# Substitutions in a minibinder against a Streptosporangiales carrier domain

A serine at the start of a helix, in the motif where carrier domains typically bear their phosphopantetheine arm, marked one edge of this binding site. The target was a carrier domain-containing protein from Streptosporangiales, and its partner was an 89-residue minibinder. All structures here were modelled, and every verdict on binding was a prediction drawn from those models rather than a measurement.

Target sequence: MTADAGRLERELADMIAGVSGGGISAEEVLAGEHPLSALGLTSLARIHLIDEIEDAYGVDIDLRGELPTFEHVGTLATALASLLEGDAA

Starting binder sequence: SPPPTKEEVLEAMRKAAKVLPPEDAKIVMMLAGMYEIAEEKSDEEAEKIIKEALKGLSKDELELAKFYAKRLLPDDFILKIVEEVLAAA

In the starting model, the binder's fourth helix lay against the target helix bearing that serine, S43. Binder E63 touched target L44, and binder L64, F67 and Y68 together covered target S43, I47, I50, D51 and L63. Binder R71 formed salt bridges with target D51 and E54 and also leaned on target L63.

From the binder's second helix, E23 and D24 hydrogen-bonded to target S43, and D24 paired with target R46. Binder A12 and V19, in the first helix, met target R64 and P68 respectively, while L20 and P21 in the following loop met target L67 and R46. This sequence was the initial working design, the best so far against which each variant was compared.

## F67K

The F67K variant scored far below the working design. In the binder's fourth helix, the phenylalanine had rested against target I47, I50, D51 and L63, and with lysine there the binder could not be placed reliably. Although D51 offered an opposite charge, putting an amino group among three hydrocarbon side chains probably cost more than any pairing could repay.

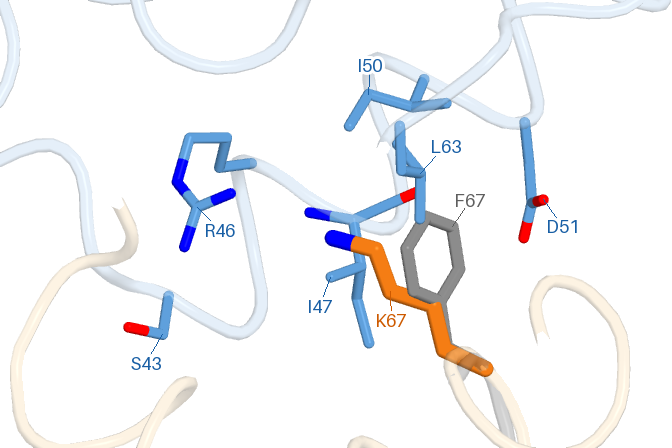
F67K laid onto the earlier design's pose, with the old side chain in gray, the new one in orange and target S43, R46, I47, I50, D51 and L63 in blue. Each close-up shows one of several predicted models, with close polar atoms joined by dashes; the text follows the consensus of the predictions, so the two can differ.

## Y68L

Predicted binding was weaker with Y68L, one position along the same helix. The tyrosine had touched target L63, whereas the leucine variant gave no dependable model of the complex. Leucines generally sit well together, so hydrophobic character alone seemed insufficient here.

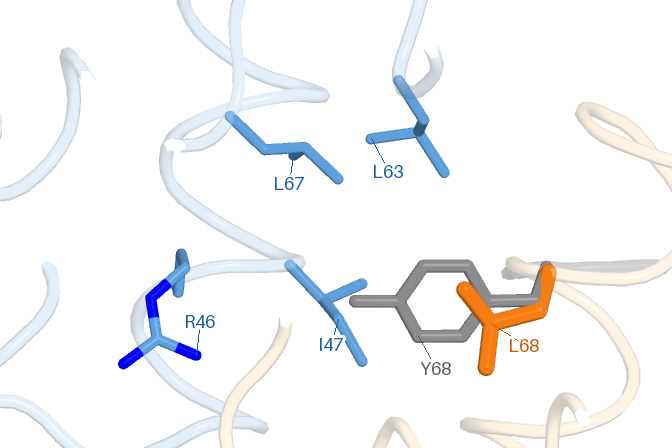
Y68L beside target R46, I47, L63 and L67.

## L20P

L20P made a poorer predicted binder. The leucine, in the loop after the binder's first helix, had lain against target L67, and the variant's placement was uncertain. Proline restricts the backbone and lacks an amide hydrogen, so it may have distorted the loop.

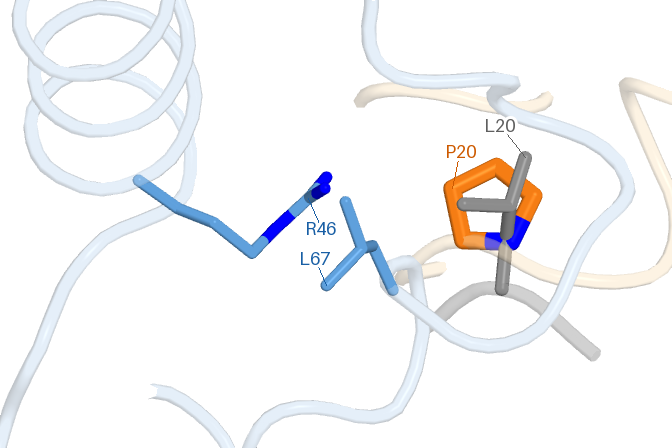
L20P with target R46 and L67.

## Y68V

With Y68V, the binder scored below the working design. The tyrosine's contact with target L63 gave way to an unresolved interface. Valine is short and branches close to the backbone, which could have cost both reach and stability in the fourth helix.

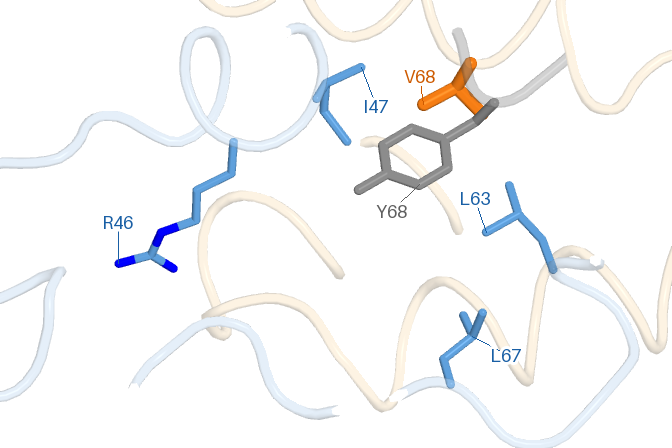
Y68V near target R46, I47, L63 and L67.

## L20F

L20F left predicted binding essentially unchanged. Phenylalanine met target L67 from the binder's loop just as leucine had, while binder F67 lost its touch on target D51. The larger side chain apparently added nothing useful, and the working design kept its leucine.

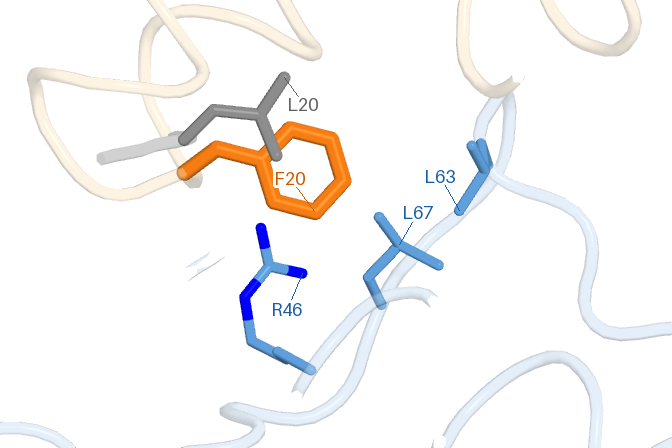
L20F alongside target R46, L63 and L67.

## F67I

The F67I variant was a poorer predicted binder. Where the ring had spanned target I47, I50, D51 and L63, isoleucine yielded no trustworthy arrangement. It preserved the nonpolar character of the position, but probably lacked the breadth to cover that patch.

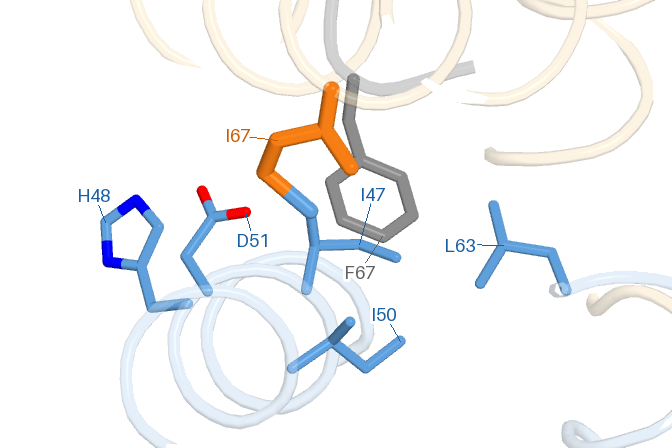
F67I among target I47, H48, I50, D51 and L63.

## Y68F

Y68F weakened predicted binding. The substitution kept the ring of the residue that had touched target L63 and removed only its hydroxyl, yet the binding geometry became uncertain. This suggested a role for the hydroxyl, although the starting contacts did not reveal one.

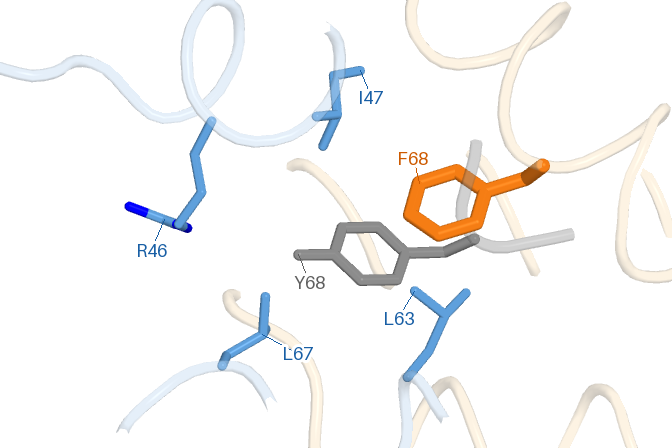
Y68F with target R46, I47, L63 and L67.

## Y68M

The Y68M variant scored below the working design. Methionine is long and flexible enough that it might have replaced tyrosine against target L63, but no convincing complex emerged. As with leucine, valine and phenylalanine, a purely nonpolar side chain seemed an incomplete substitute for a ring with a polar tip.

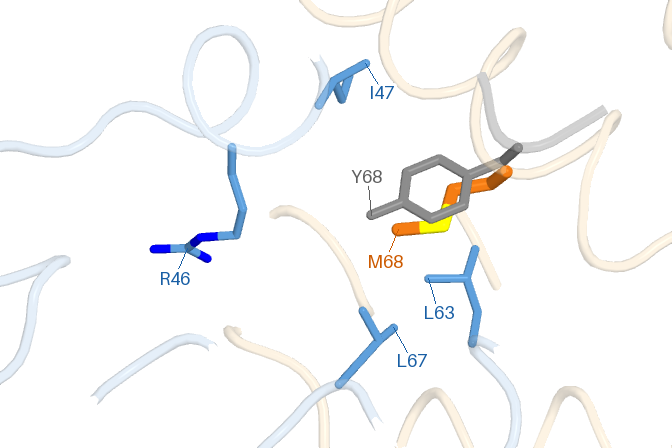
Y68M next to target R46, I47, L63 and L67.

## L20R

Predicted binding became weaker with L20R. The loop leucine had contacted target L67, and the arginine variant found no well-defined position. A long, positive side chain may have been unwelcome near target R46, though no modelled contact confirmed this.

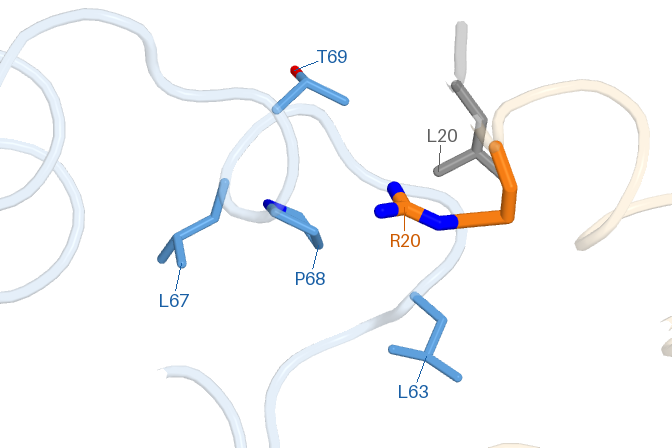
L20R near target L63, L67, P68 and T69.

## L64E

L64E produced a far poorer predicted binder. This leucine in the binder's fourth helix had covered target S43 and I47, and with glutamate the interface could not be modelled with confidence. Pressing a carboxylate against isoleucine would likely strip away its water without supplying a compensating charge.

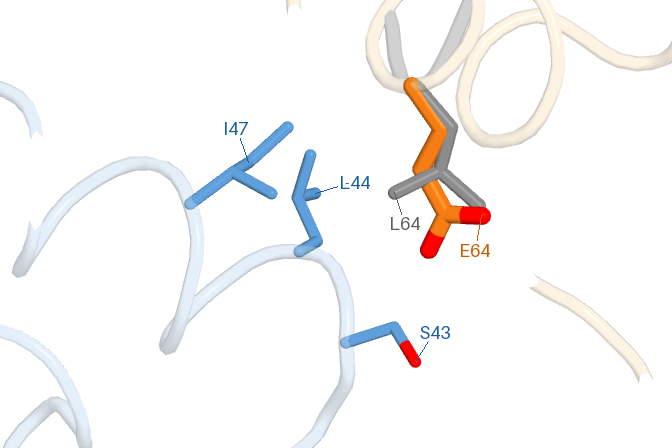
L64E laid onto the earlier design's pose, with target S43, L44 and I47.

## F67A

F67A scored below the working design. Alanine removed the ring that had reached target I47, I50, D51 and L63, leaving the binder's orientation in doubt. Because alanine suits helices well, lost surface contact was a likelier cause than a disturbed fold.

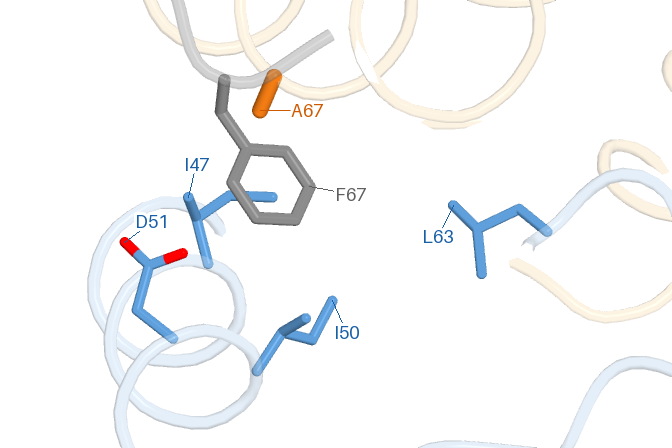
F67A facing target I47, I50, D51 and L63.

## L64Q

Predicted binding was far weaker with L64Q. No reliable interface replaced the one in which leucine had met target S43 and I47. Glutamine resembles glutamate but is neutral, so charge alone could not explain both results, and the spot appeared to disfavor polar groups more generally.

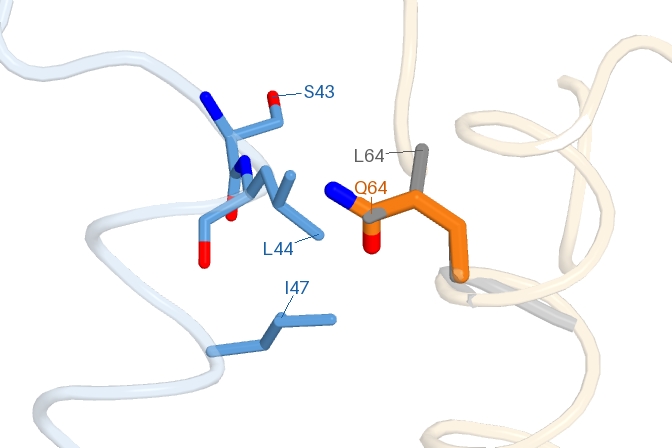
L64Q superimposed on the earlier design's pose, beside target S43, L44 and I47.

## F67W

The F67W variant scored far above the working design. Tryptophan kept the phenylalanine's contacts with target I47, I50, D51 and L63 and added a hydrogen bond to D51. Its indole probably suited this mixed surface by offering a broad face to the nonpolar residues and an NH donor to the neighboring acid.

Elsewhere, binder D60 and L64 gained contact with target L44, and binder R71 hydrogen-bonded to the backbone of target I61, suggesting a closer fit along the fourth helix. F67W was carried forward into the working design.

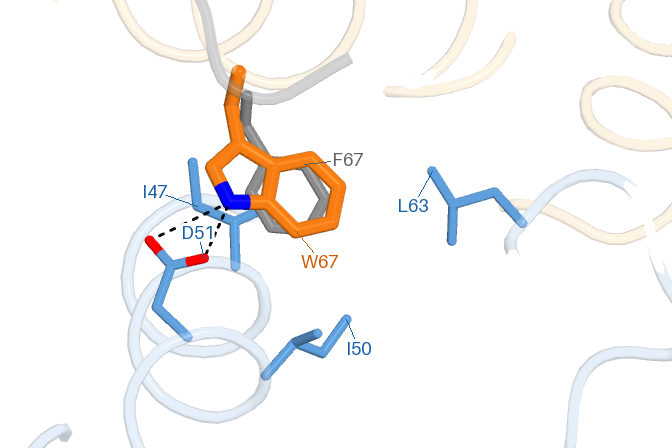
F67W facing target I47, I50, D51 and L63.

## W67R

W67R made predicted binding far weaker. It removed the indole that had covered target I47, I50 and L63 and bonded to D51, and the resulting complex was poorly defined. Arginine can also donate hydrogen bonds to aspartate, so a donor without the broad nonpolar ring was apparently not enough.

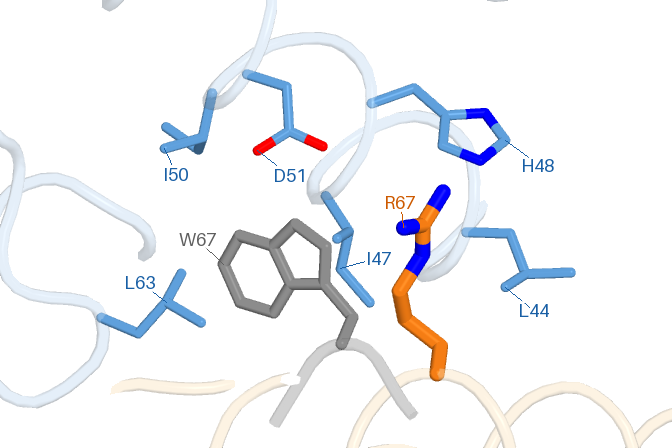
W67R among target L44, I47, H48, I50, D51 and L63.

## K15Q

K15Q scored about level with the working design. The lysine, in the binder's first helix, had made no lasting contact with the target, and glutamine only grazed target R64. Binder L20 picked up a contact with target L67, but these peripheral changes seemed to matter little, and the substitution was not kept.

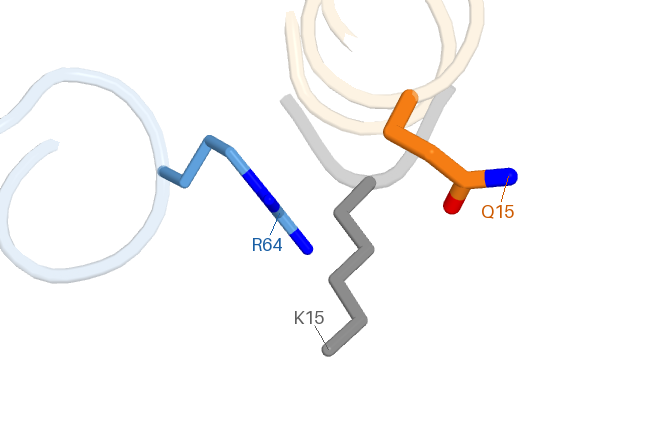
K15Q with target R64.

## L64F

The L64F variant was a far poorer predicted binder. Phenylalanine touched target S43, L44 and I47, as leucine had, and binder E23 gained a packing contact with S43. However, binder D60 parted from target L44, binder Y68 parted from target I47, and binder R71 lost its hydrogen bond to the target I61 backbone. The bulkier ring may have propped the fourth helix away, keeping its own contacts at its neighbors' expense.

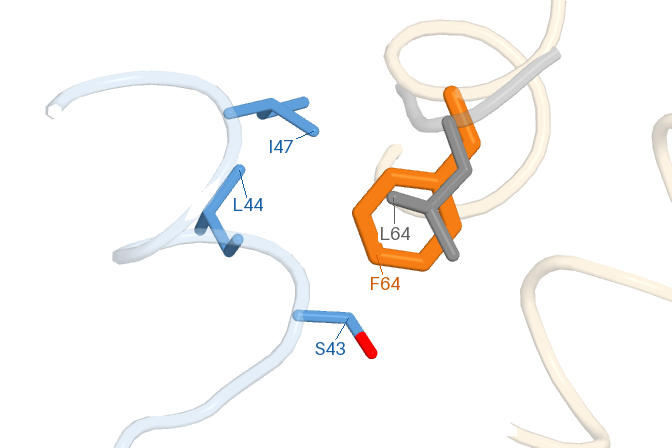
L64F against target S43, L44 and I47.

## Y68V with W67 in place

Repeated in the tryptophan-containing working design, Y68V scored far below it. Here the tyrosine had contacted target I47 as well as L63, and valine again left the binder without a dependable placement. The neighboring tryptophan evidently could not make up for the missing tyrosine.

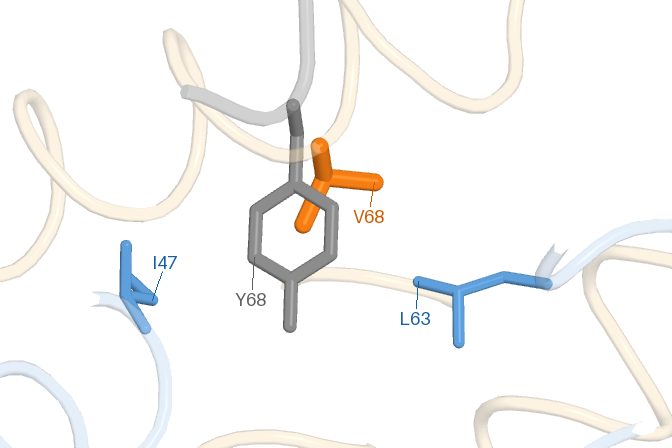
Y68V beside target I47 and L63.

## L64E with W67 in place

L64E gave far weaker predicted binding in this background too. The leucine had been lying against target S43, L44 and I47, and the glutamate variant produced no credible complex. The likely cost of burying a charge there persisted despite the stronger predicted interface around it.

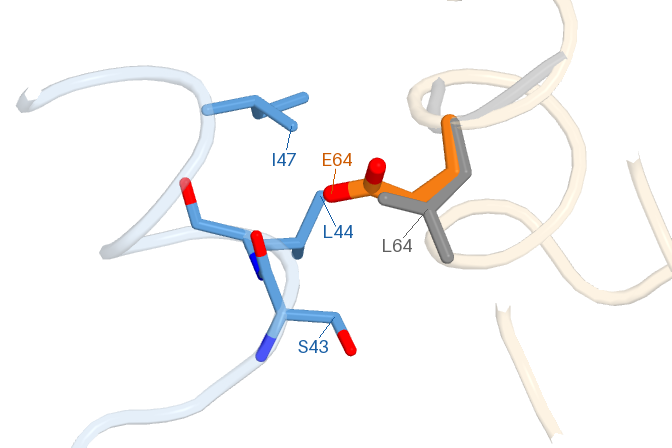
L64E overlaid on the earlier design's pose, near target S43, L44 and I47.

## L20Q

L20Q made a better predicted binder. In the working design, this loop leucine no longer held a consistent target contact, whereas glutamine hydrogen-bonded to target R46 and to the backbone of target L63. A neutral amide can both accept and donate hydrogen bonds, which may explain a gain that proline, phenylalanine and arginine had not delivered, although those were tried before F67W.

Binder A16 also gained contact with target L63, and binder Y68 formed a hydrogen bond to target R46, while binder R71 lost its bond to the target I61 backbone. L20Q was carried forward.

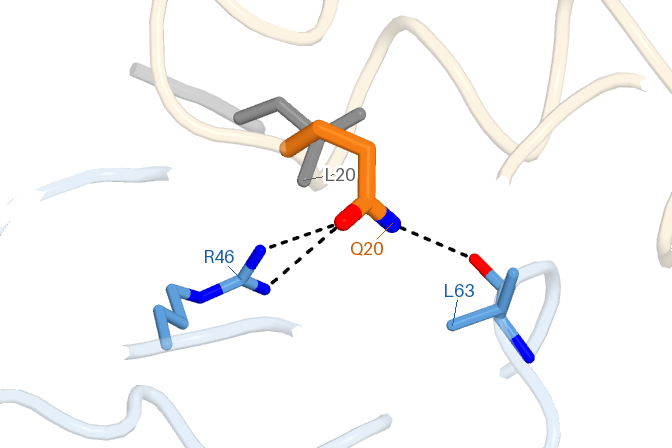
L20Q with target R46 and L63.

## The design with F67W and L20Q

The best design overall combined F67W and L20Q, and its predicted binding was far stronger than that of the starting sequence. Its interface was modelled with confidence.

Final binder sequence: SPPPTKEEVLEAMRKAAKVQPPEDAKIVMMLAGMYEIAEEKSDEEAEKIIKEALKGLSKDELELAKWYAKRLLPDDFILKIVEEVLAAA

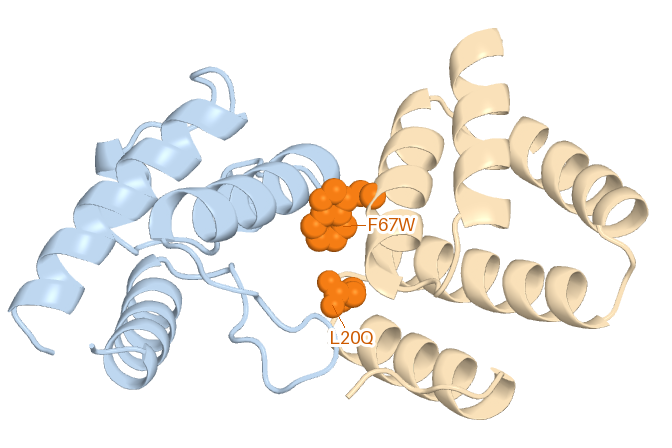
The whole final complex, with the target in pale blue, the binder in pale orange and the substituted side chains, Q20 and W67, as orange spheres.

## What this target wanted from a binder

The predictions favored a helix laid over target L44, I47, I50 and L63, with binder positions 64, 67 and 68 carrying the center of the interface. Position 67 did best with tryptophan, which covered nonpolar surface while donating a hydrogen bond to target D51. Position 64 favored leucine, nonpolar and moderate in size. Position 68 favored tyrosine, which in the final model touched target I47 and L63 and bonded to R46.

Around that center, the models favored matched polar groups, including a glutamine at binder position 20 that reached target R46 and the L63 backbone. Binder E23 and D24 engaged target S43, with D24 also pairing with target R46, and binder R71 paired with target D51 and E54. These three charged binder residues were never varied, so their importance was inferred from contacts alone.

On the binder, the predictions argued against polar or bulkier side chains at 64, positive or smaller ones at 67, loss of the tyrosine or even just its hydroxyl at 68, and proline or arginine at 20.